Interviewer: What surface does this antibody Fv cover?

Designer: A patch of helices and loops on the SCP2 domain of Xenopus laevis hydroxysteroid dehydrogenase-like protein 2, mixing nonpolar residues with lysines. All structures and binding outcomes here are computed rather than measured.

Interviewer: The target sequence is: ASPLQETFKAIERSVNEEAVKSTQGIYQFVLSGEESGNWFLDLKNDKGGVGKGEPSTKADVVMSMDSGDFIKMFAGKMKPTMAFMSGKLKIKGDMGLALKLEKILGQMN

The starting binder is: VH: QVQLVQSGAEVKKPGASVKVSCKGSGYTFALSLMHWVRQAPGQRLEWIGEILPGVGDTKYNQKFKGRVTLTVDISASTAYMELSSLRSEDTAVYYCARMTRYPRTGLDIWGQGTLVTVSS VL: DVVMTQSPLSLPVTPGEPASISCRSSQSVVDSDGDTYLNWYLQKPGQSPQLLIYGASKLASGVPDRFSGSGSGTDFTLKISRVEAEDVGVYYCMQQLEDPYTFGQGTKVEIK

A model of the two together, with the target as the first chain:
């Protein structure tokens, strides 16, 4: 599996009812670059979930960045706040949910 | 269990190159930074550089830039450090070490070390 | 390069007694978000280093709570509340904020 696919598998392993309760949001990731594609993280409905493409209900926040930069952010090489401040991460929608992303990434092994 | 297992000891002559391998298991190799650190006899630990396997990004201690190359083979879950133009002062134990993922920072898992001896 | 200076360099201890190791950086190791990039490692005789403390004060997994870290900015301390025989070895601080990442000289802890 590609590094990006492995990243979303790792995110999916961390999805649980506690994460859904604490977050209450749906994230759309629009990734470009070497591996491009759309992914979603549902931390709002039922048990939550991760998938390729679009969520079944509209995303509360859309996050766009290069896929290599996304992997760097997941790996801890780049903080979400620094990625946003530098323009590498573009955010549309609920900024409060965007700020929770740092916590979500920090809870994953 | 998360493990890093390194290749065996090497004896080299000045001017040669050495390539040390570090095989990771028990975690997602592509998604964690791999660092290389060395320790000459009786000396402090010295950071050599890092690589993020899934992206291929490297960062090198400027002291070694031009002589060190960090690479990975993701399918083999193995990182490599190659040091060229060896000198006697390169005699050291070379370690690979995994950095904890964000937000936890630190080198939480270390390989067993590889002794490289450079002698004429 | 950020210079990391440890004190003392040699620390003979009696088992059961407390121990304290100082680490000073030549510049702040705190980033703009307030996160501290100061780690402590123990290298036992004949072994690879092992992580004790990260973020100046956070205990790494599996490390006994007799170990603690404190400090901020440029001044940091590792404390062992009651030294045990298994605690002998060389302790290193490390900054992981500025490239190149750098270690202190080491503090050799040994039984008197």
């Amino acid at each position: 599996a590609s590094p990006l696919q492995e990243t979303f598998k790792a995110i999916e392993r961390s999805v649980n009812e506690e994460a859904v309760k604490s977050t209450q949001g749906i994230y759309q990731f629009v990734l470009s670059g070497e591996e491009s594609g759309n992914w979603f993280l549902d931390l709002k409905n039922d048990k939550g979930g991760v998938g390729k493409g679009e969520p079944s209900t509209k995303a509360d926040v859309v996050m766009s960045m290069d896929s290599g930069d996304f992997i760097k952010m997941f790996a801890g090489k780049m903080k979400p706040t620094m990625a946003f401040m530098s323009g590498k991460l573009k955010i549309k929608g609920d900024m409060g949910l965007a700020l929770k992303l740092e916590k979500i990434l920090g809870q994953m092994n | 269990q998360v493990q890093l297992v390194q290749s065996g000891a090497e004896v080299k002559k000045p001017g040669a190159s050495v390539k040390v391998s570090c095989k990771g298991s028990g975690y997602t190799f592509a998604l964690s930074l791999m660092h290389w650190v060395r320790q000459a006899p009786g000396q402090r630990l010295e950071w050599i550089g890092e690589i993020l396997p899934g992206v291929g990004d490297t960062k090198y201690n400027q002291k070694f830039k031009g002589r060190v190359t960090l690479t990975v083979d993701i399918s083999a879950s193995t990182a490599y450090m190659e040091l060229s133009s060896l000198r006697s002062e390169d005699t050291a134990v070379y370690y690979c070490a995994r950095m904890t993922r964000y937000p936890r920072t630190g080198l939480d898992i270390w390989g067993q070390g590889t002794l490289v001896t450079v002698s004429s | 390069d950020v210079v990391m200076t440890q004190s003392p360099l040699s620390l003979p201890v009696t088992p059961g007694e407390p121990a304290s190791i100082s680490c000073r950086s030549s510049q702040s190791v705190v980033d703009s978000d307030g996160d501290t990039y100061l780690n402590w490692y123990l290298q036992k005789p004949g072994q690879s280093p092992q992580l004790l403390i990260y973020g100046a004060s956070k205990l790494a997994s599996g490390v006994p709570d007799r170990f603690s870290g404190s400090g901020s900015g440029t001044d940091f301390t590792l404390k062992i509340s009651r030294v045990e025989a298994e605690d002998v070895g060389v302790y290193y601080c490390m900054q992981q904020l500025e490239d190149p990442y750098t270690f202190g000289q080491g503090t050799k802890v040994e039984i008197k």

How do they meet?

Designer: HC and LC mark the binder's heavy and light chains, each numbered sequentially; unprefixed residues are the target's. HC Leu31, Leu52 and Val55 cover helical surface, while HC Arg101 hydrogen-bonds to target backbone. HC Glu50 and Asp57 pair with Lys77, the latter also with Lys72. LC Asp31, Asp33 and Asp35 surround Lys79.

Interviewer: Does HC L31I+Y102D leave binding unchanged?

Designer: Yes, predicted binding is about the same, so the baseline stays. HC Ile31 keeps leucine's contacts with Glu6, Thr7 and Phe74. HC Asp102 gives up tyrosine's contacts with Gly76 and Glu102, perhaps offset by gains elsewhere.

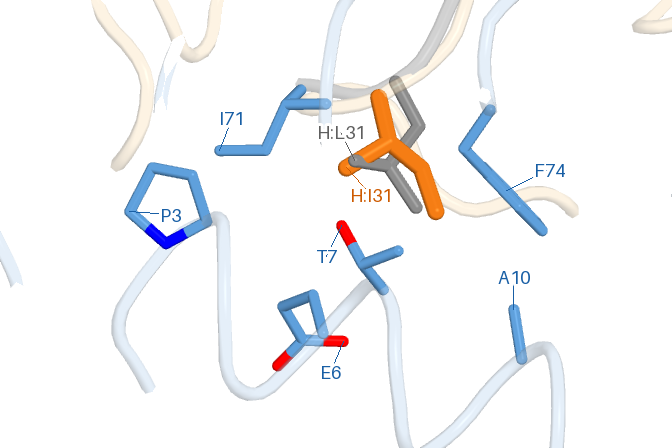
HC L31I near Glu6, Thr7 and Phe74, with the old side chain gray, the new one orange and target residues blue. In every panel, a dashed line is a polar contact in that particular model; the text counts only contacts that most of the models share.

Interviewer: Does HC L33F bind more tightly than the baseline?

Designer: Yes, slightly more tightly in the prediction, and it becomes the baseline. In CDR-H1, leucine rests against Lys77; phenylalanine also reaches Ala75, probably covering more nonpolar surface.

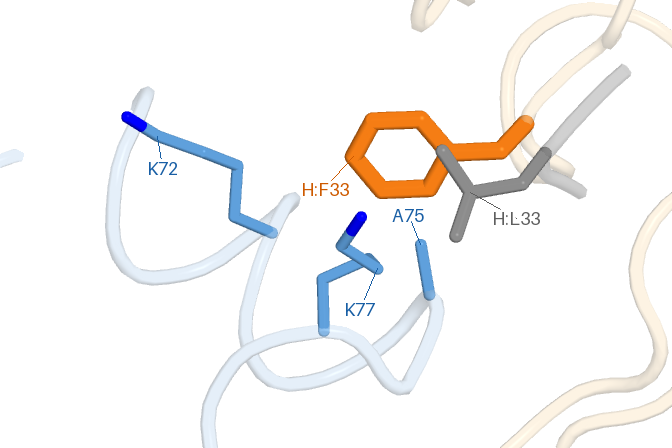
HC L33F beside Lys72, Ala75 and Lys77.

Interviewer: What consequence does HC Y102W have?

Designer: Essentially none for predicted binding, so it is not kept. In CDR-H3, tryptophan adds contact with Gly106 and a backbone hydrogen bond to Gly76, but loses tyrosine's hydrogen bond to Glu102, plausibly an even trade.

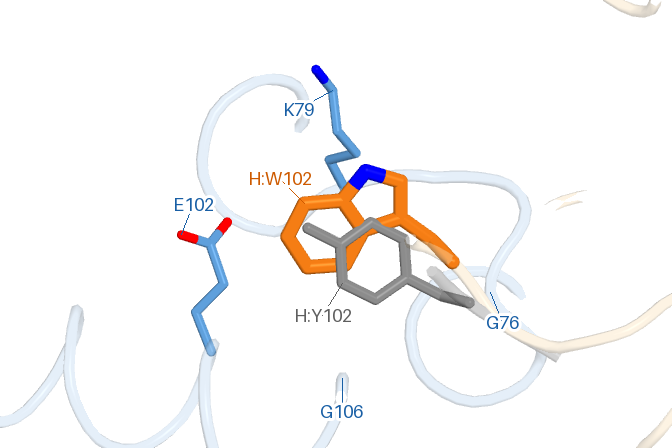
HC Y102W with Gly76, Lys79, Glu102 and Gly106.

Interviewer: What is the expected outcome of HC K59Y+M99Q?

Designer: Likely impaired binding, so the baseline stands. HC Tyr59 replaces a like charge near Lys77 with packing, but HC Gln99 loses methionine's contact there. HC Leu31 and Arg101 also stop packing against Phe74. Neither replacement can be blamed alone.

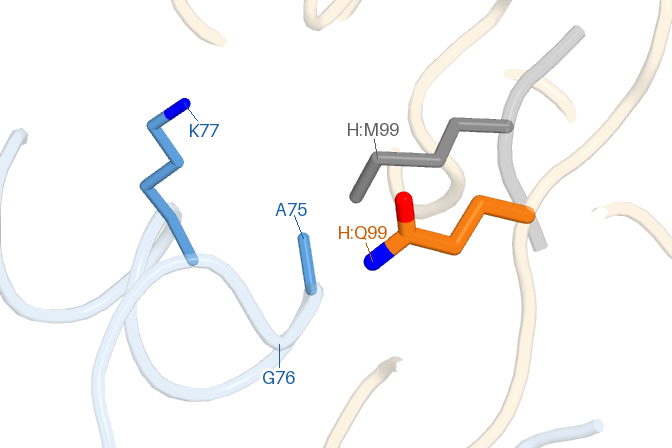
HC M99Q near Ala75, Gly76 and Lys77.

Interviewer: Does HC Y102N lose or gain affinity?

Designer: Neither, as modelled, and tyrosine stays. Asparagine leaves Gly76, Lys79 and Glu102 to hydrogen-bond with the Gly106 backbone. HC Arg104 takes over contacts with Gly76 and Lys79, which may compensate.

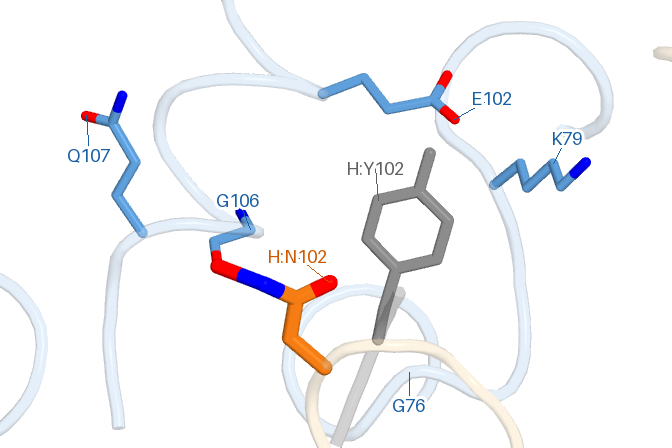
HC Y102N with Gly76, Lys79, Glu102 and Gly106.

Interviewer: Does HC Y102W+G106S leave binding unchanged?

Designer: No, predicted binding goes up, and both carry forward. Tryptophan covers tyrosine's partners plus Pro80, Leu105 and Gly106. HC position 106 makes no stable target contact before or after. Since tryptophan alone makes little difference, serine may shape the loop so that the broad ring fits better.

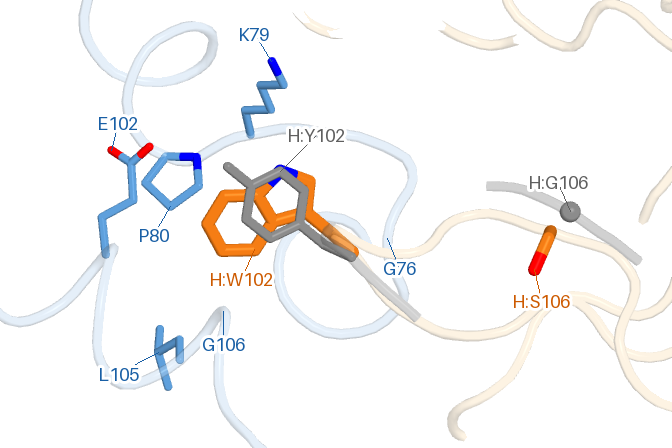
HC Y102W+G106S with Gly76, Pro80, Glu102 and Leu105.

Interviewer: Does HC L31N+W102Q bind more tightly than that baseline?

Designer: No, far less tightly by prediction, and it is dropped. No reliable binding arrangement emerges, so its contacts are unknown. Polar amides probably substitute poorly for leucine against Phe74 and tryptophan against Pro80 and Leu105, though their effects cannot be separated.

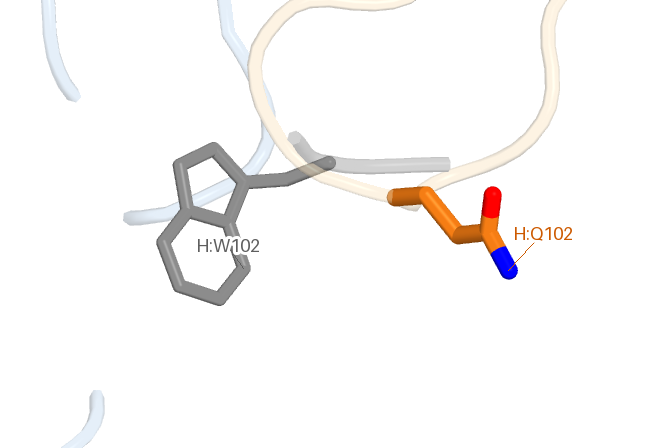
HC W102Q, with the earlier binder superimposed on the variant's pose.

Interviewer: What does HC T105V do to binding?

Designer: Predicted binding is essentially unchanged, so threonine stays. These similarly shaped side chains both only graze Gly76, suggesting the hydroxyl matters little. Elsewhere, contacts are both gained and lost.

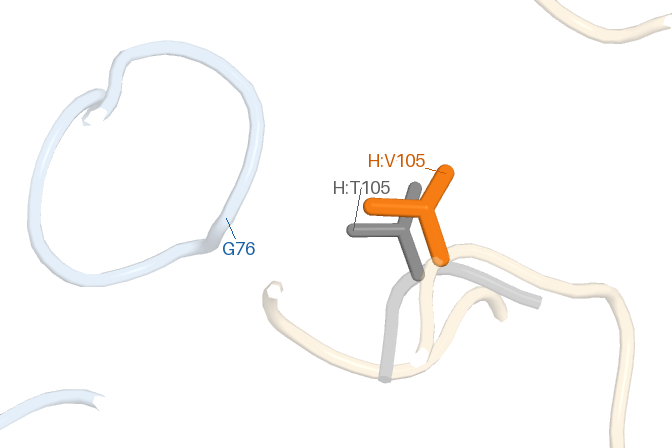
HC T105V beside Gly76.

Interviewer: Give the expected outcome of HC T100Y+R101Y.

Designer: Likely severely impaired, and neither is kept. The binder cannot be placed with confidence. In the baseline, HC Thr100 merely brushes Ala75, while HC Arg101 hydrogen-bonds to the backbones of Phe74 and Leu105. The tyrosines may disrupt that bonding or crowd the loop.

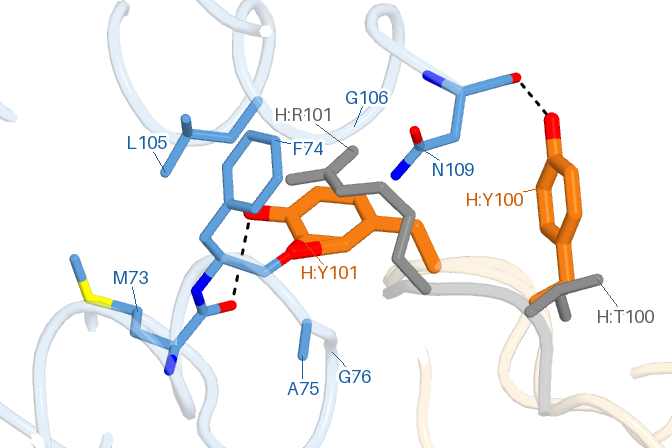
HC T100Y+R101Y with Phe74, Ala75 and Leu105.

Interviewer: Does HC R104K+L107F lose or gain affinity?

Designer: It gains predicted affinity and becomes the baseline. HC Lys104, like the arginine, only skims the target's C-terminus, and neither residue at HC position 107 steadily touches the target. HC Trp102 gains a hydrogen bond to the Met73 backbone. The loop may settle differently, but direct contacts do not explain the gain or assign the credit.

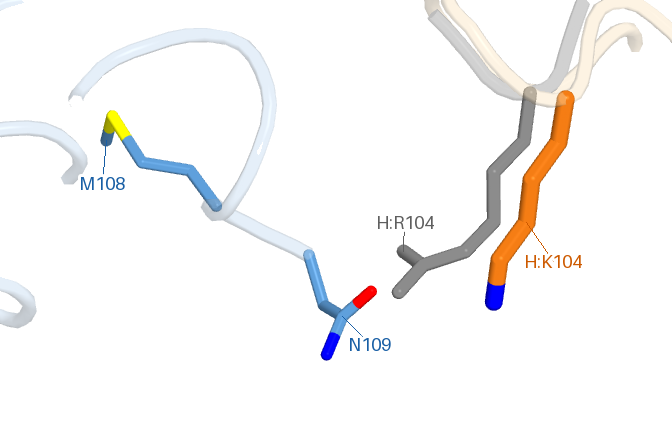
HC R104K near Met108 and Asn109.

Interviewer: Does HC K104L leave binding unchanged?

Designer: Yes, roughly unchanged in the prediction, so lysine remains. Leucine loses a glancing contact with Asn109, suggesting that a positive charge here contributes little.

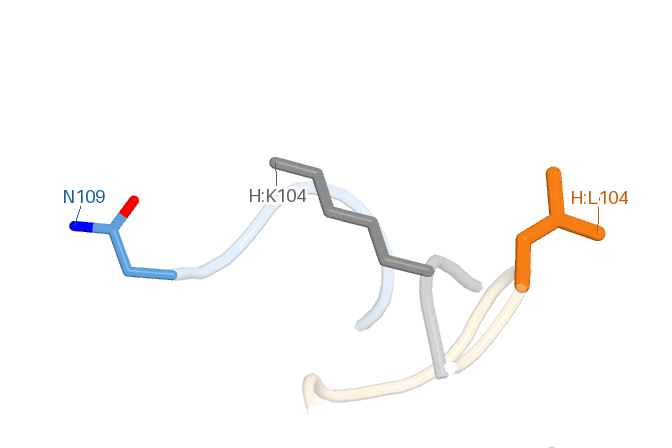
HC K104L near Asn109.

Interviewer: Does HC L31I+W102R bind more tightly than the baseline?

Designer: No, less tightly as modelled, so it is set aside. HC Arg102 forms a salt bridge with Glu102 but lacks tryptophan's packing against Pro80, Leu105 and Gly106. HC Ile31 trades Glu6 and Thr7 for Pro3 and Ile71, and HC Arg101 loses hydrogen bonds to Phe74 and Leu105. The new contacts apparently fail to offset these losses.

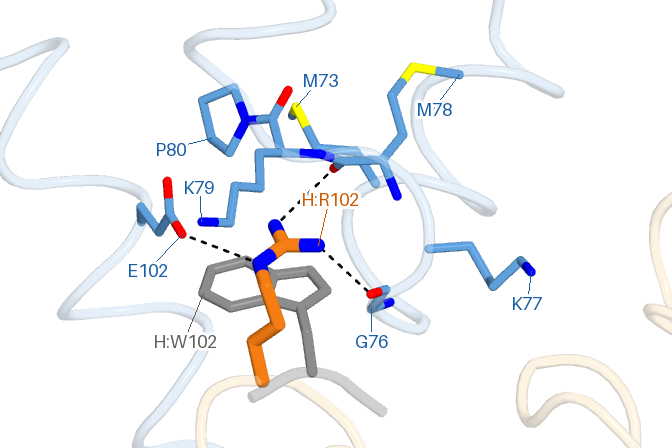
HC W102R with Gly76, Met78, Lys79 and Glu102.

Interviewer: What consequence does HC D57E+W102N have?

Designer: Predicted binding becomes much weaker, and the baseline holds. No trustworthy pose emerges. Lengthening HC Asp57 may disturb its salt bridge with Lys72, while asparagine removes the broad ring. Asparagine is tolerated in place of the earlier tyrosine, so it cannot simply take the blame.

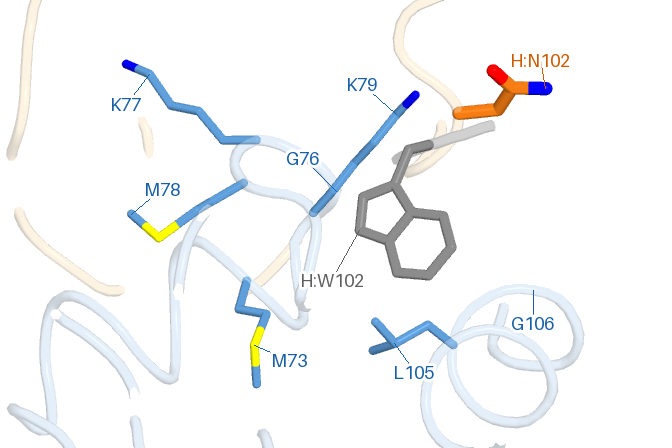
HC W102N with Gly76, Lys79, Leu105 and Gly106.

Interviewer: What should we expect from HC M99D+R101Y?

Designer: Likely greatly impaired binding, so it is discarded. Its placement is uncertain. It removes both the methionine against Lys77 and the arginine that bonds to target backbone. Both variants containing HC R101Y fare badly, implicating that replacement without isolating it.

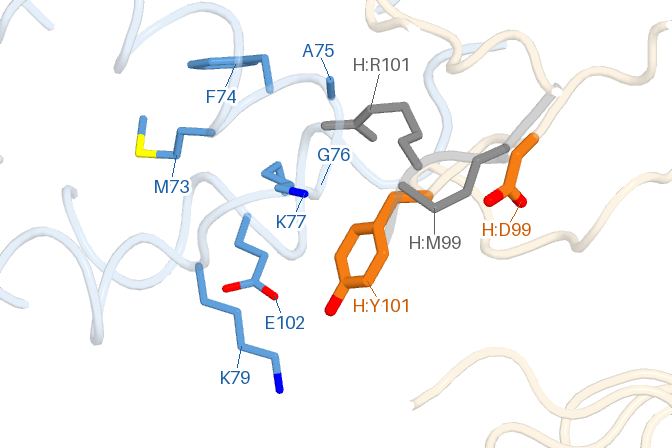
HC M99D+R101Y with Phe74, Ala75 and Lys77.

Interviewer: Does HC L31K lose or gain affinity?

Designer: It loses a great deal of predicted affinity, and leucine stays. Leucine lies against Glu6, Thr7 and Phe74; lysine yields no dependable pose. Despite the nearby glutamate, burying a charge against Phe74 is probably costly.

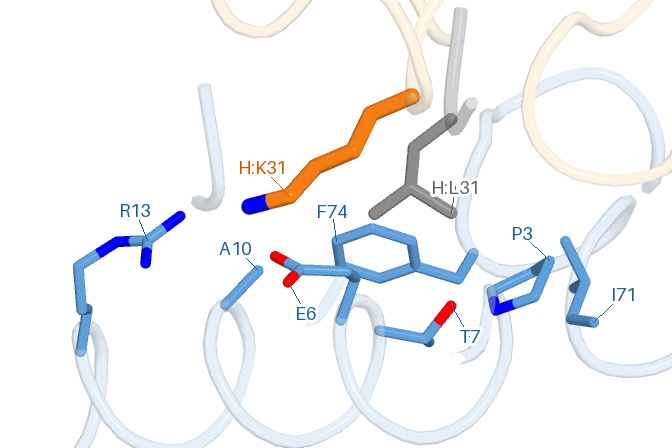
HC L31K near Glu6, Thr7, Arg13 and Phe74.

Interviewer: Does HC F33D leave binding unchanged?

Designer: No, predicted binding falls sharply, and phenylalanine stays. Aspartate gains a salt bridge with Lys77 but loses Ala75, while HC Leu52 loses Ile71 and HC Trp102 its bond to Met73. With HC Glu50 already pairing with Lys77, nonpolar cover seems more useful than another acid.

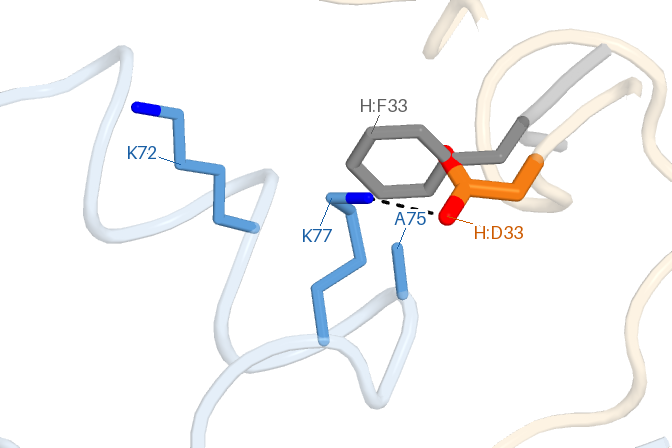
HC F33D beside Lys72, Ala75 and Lys77.

Interviewer: Which design is best overall?

Designer: The one carrying HC L33F+Y102W+R104K+G106S+L107F, predicted to bind far better than the start, with a confidently modelled interface.

Its sequence is: VH: QVQLVQSGAEVKKPGASVKVSCKGSGYTFALSFMHWVRQAPGQRLEWIGEILPGVGDTKYNQKFKGRVTLTVDISASTAYMELSSLRSEDTAVYYCARMTRWPKTSFDIWGQGTLVTVSS VL: DVVMTQSPLSLPVTPGEPASISCRSSQSVVDSDGDTYLNWYLQKPGQSPQLLIYGASKLASGVPDRFSGSGSGTDFTLKISRVEAEDVGVYYCMQQLEDPYTFGQGTKVEIK

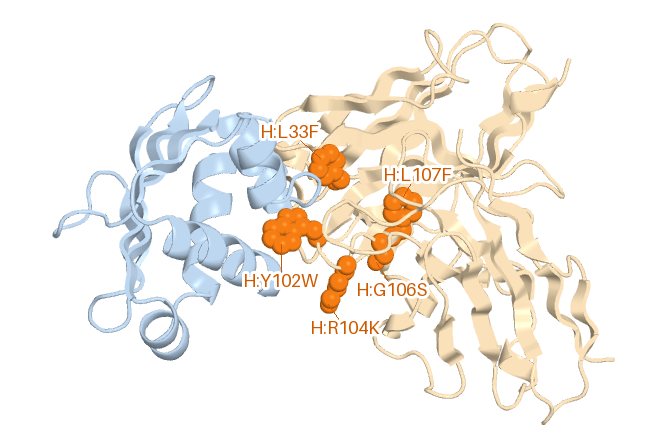
The whole final complex, with the target pale blue, the binder pale orange and side chains that differ from the start as orange spheres.

Interviewer: What does this target want from a binder?

Designer: The predictions favor nonpolar packing flanked by acids. That means an aliphatic side chain at HC 31 against Phe74, phenylalanine at HC 33 over Ala75 and Lys77, and tryptophan at HC 102, accompanied by HC Ser106, reaching Pro80 and Leu105. The pair HC Lys104 and Phe107 also helps, apparently indirectly.

The best design retains HC Arg101 for bonding to target backbone, HC Leu52, Val55 and Met99 for packing, and acids facing the lysines: HC Asp57 for Lys72, HC Glu50 for Lys77 and the LC aspartates for Lys79.

The predictions disfavor lysine at HC 31, aspartate at HC 33 and the combinations that remove HC Arg101 or Trp102. Avoid giving up nonpolar packing merely to add a salt bridge.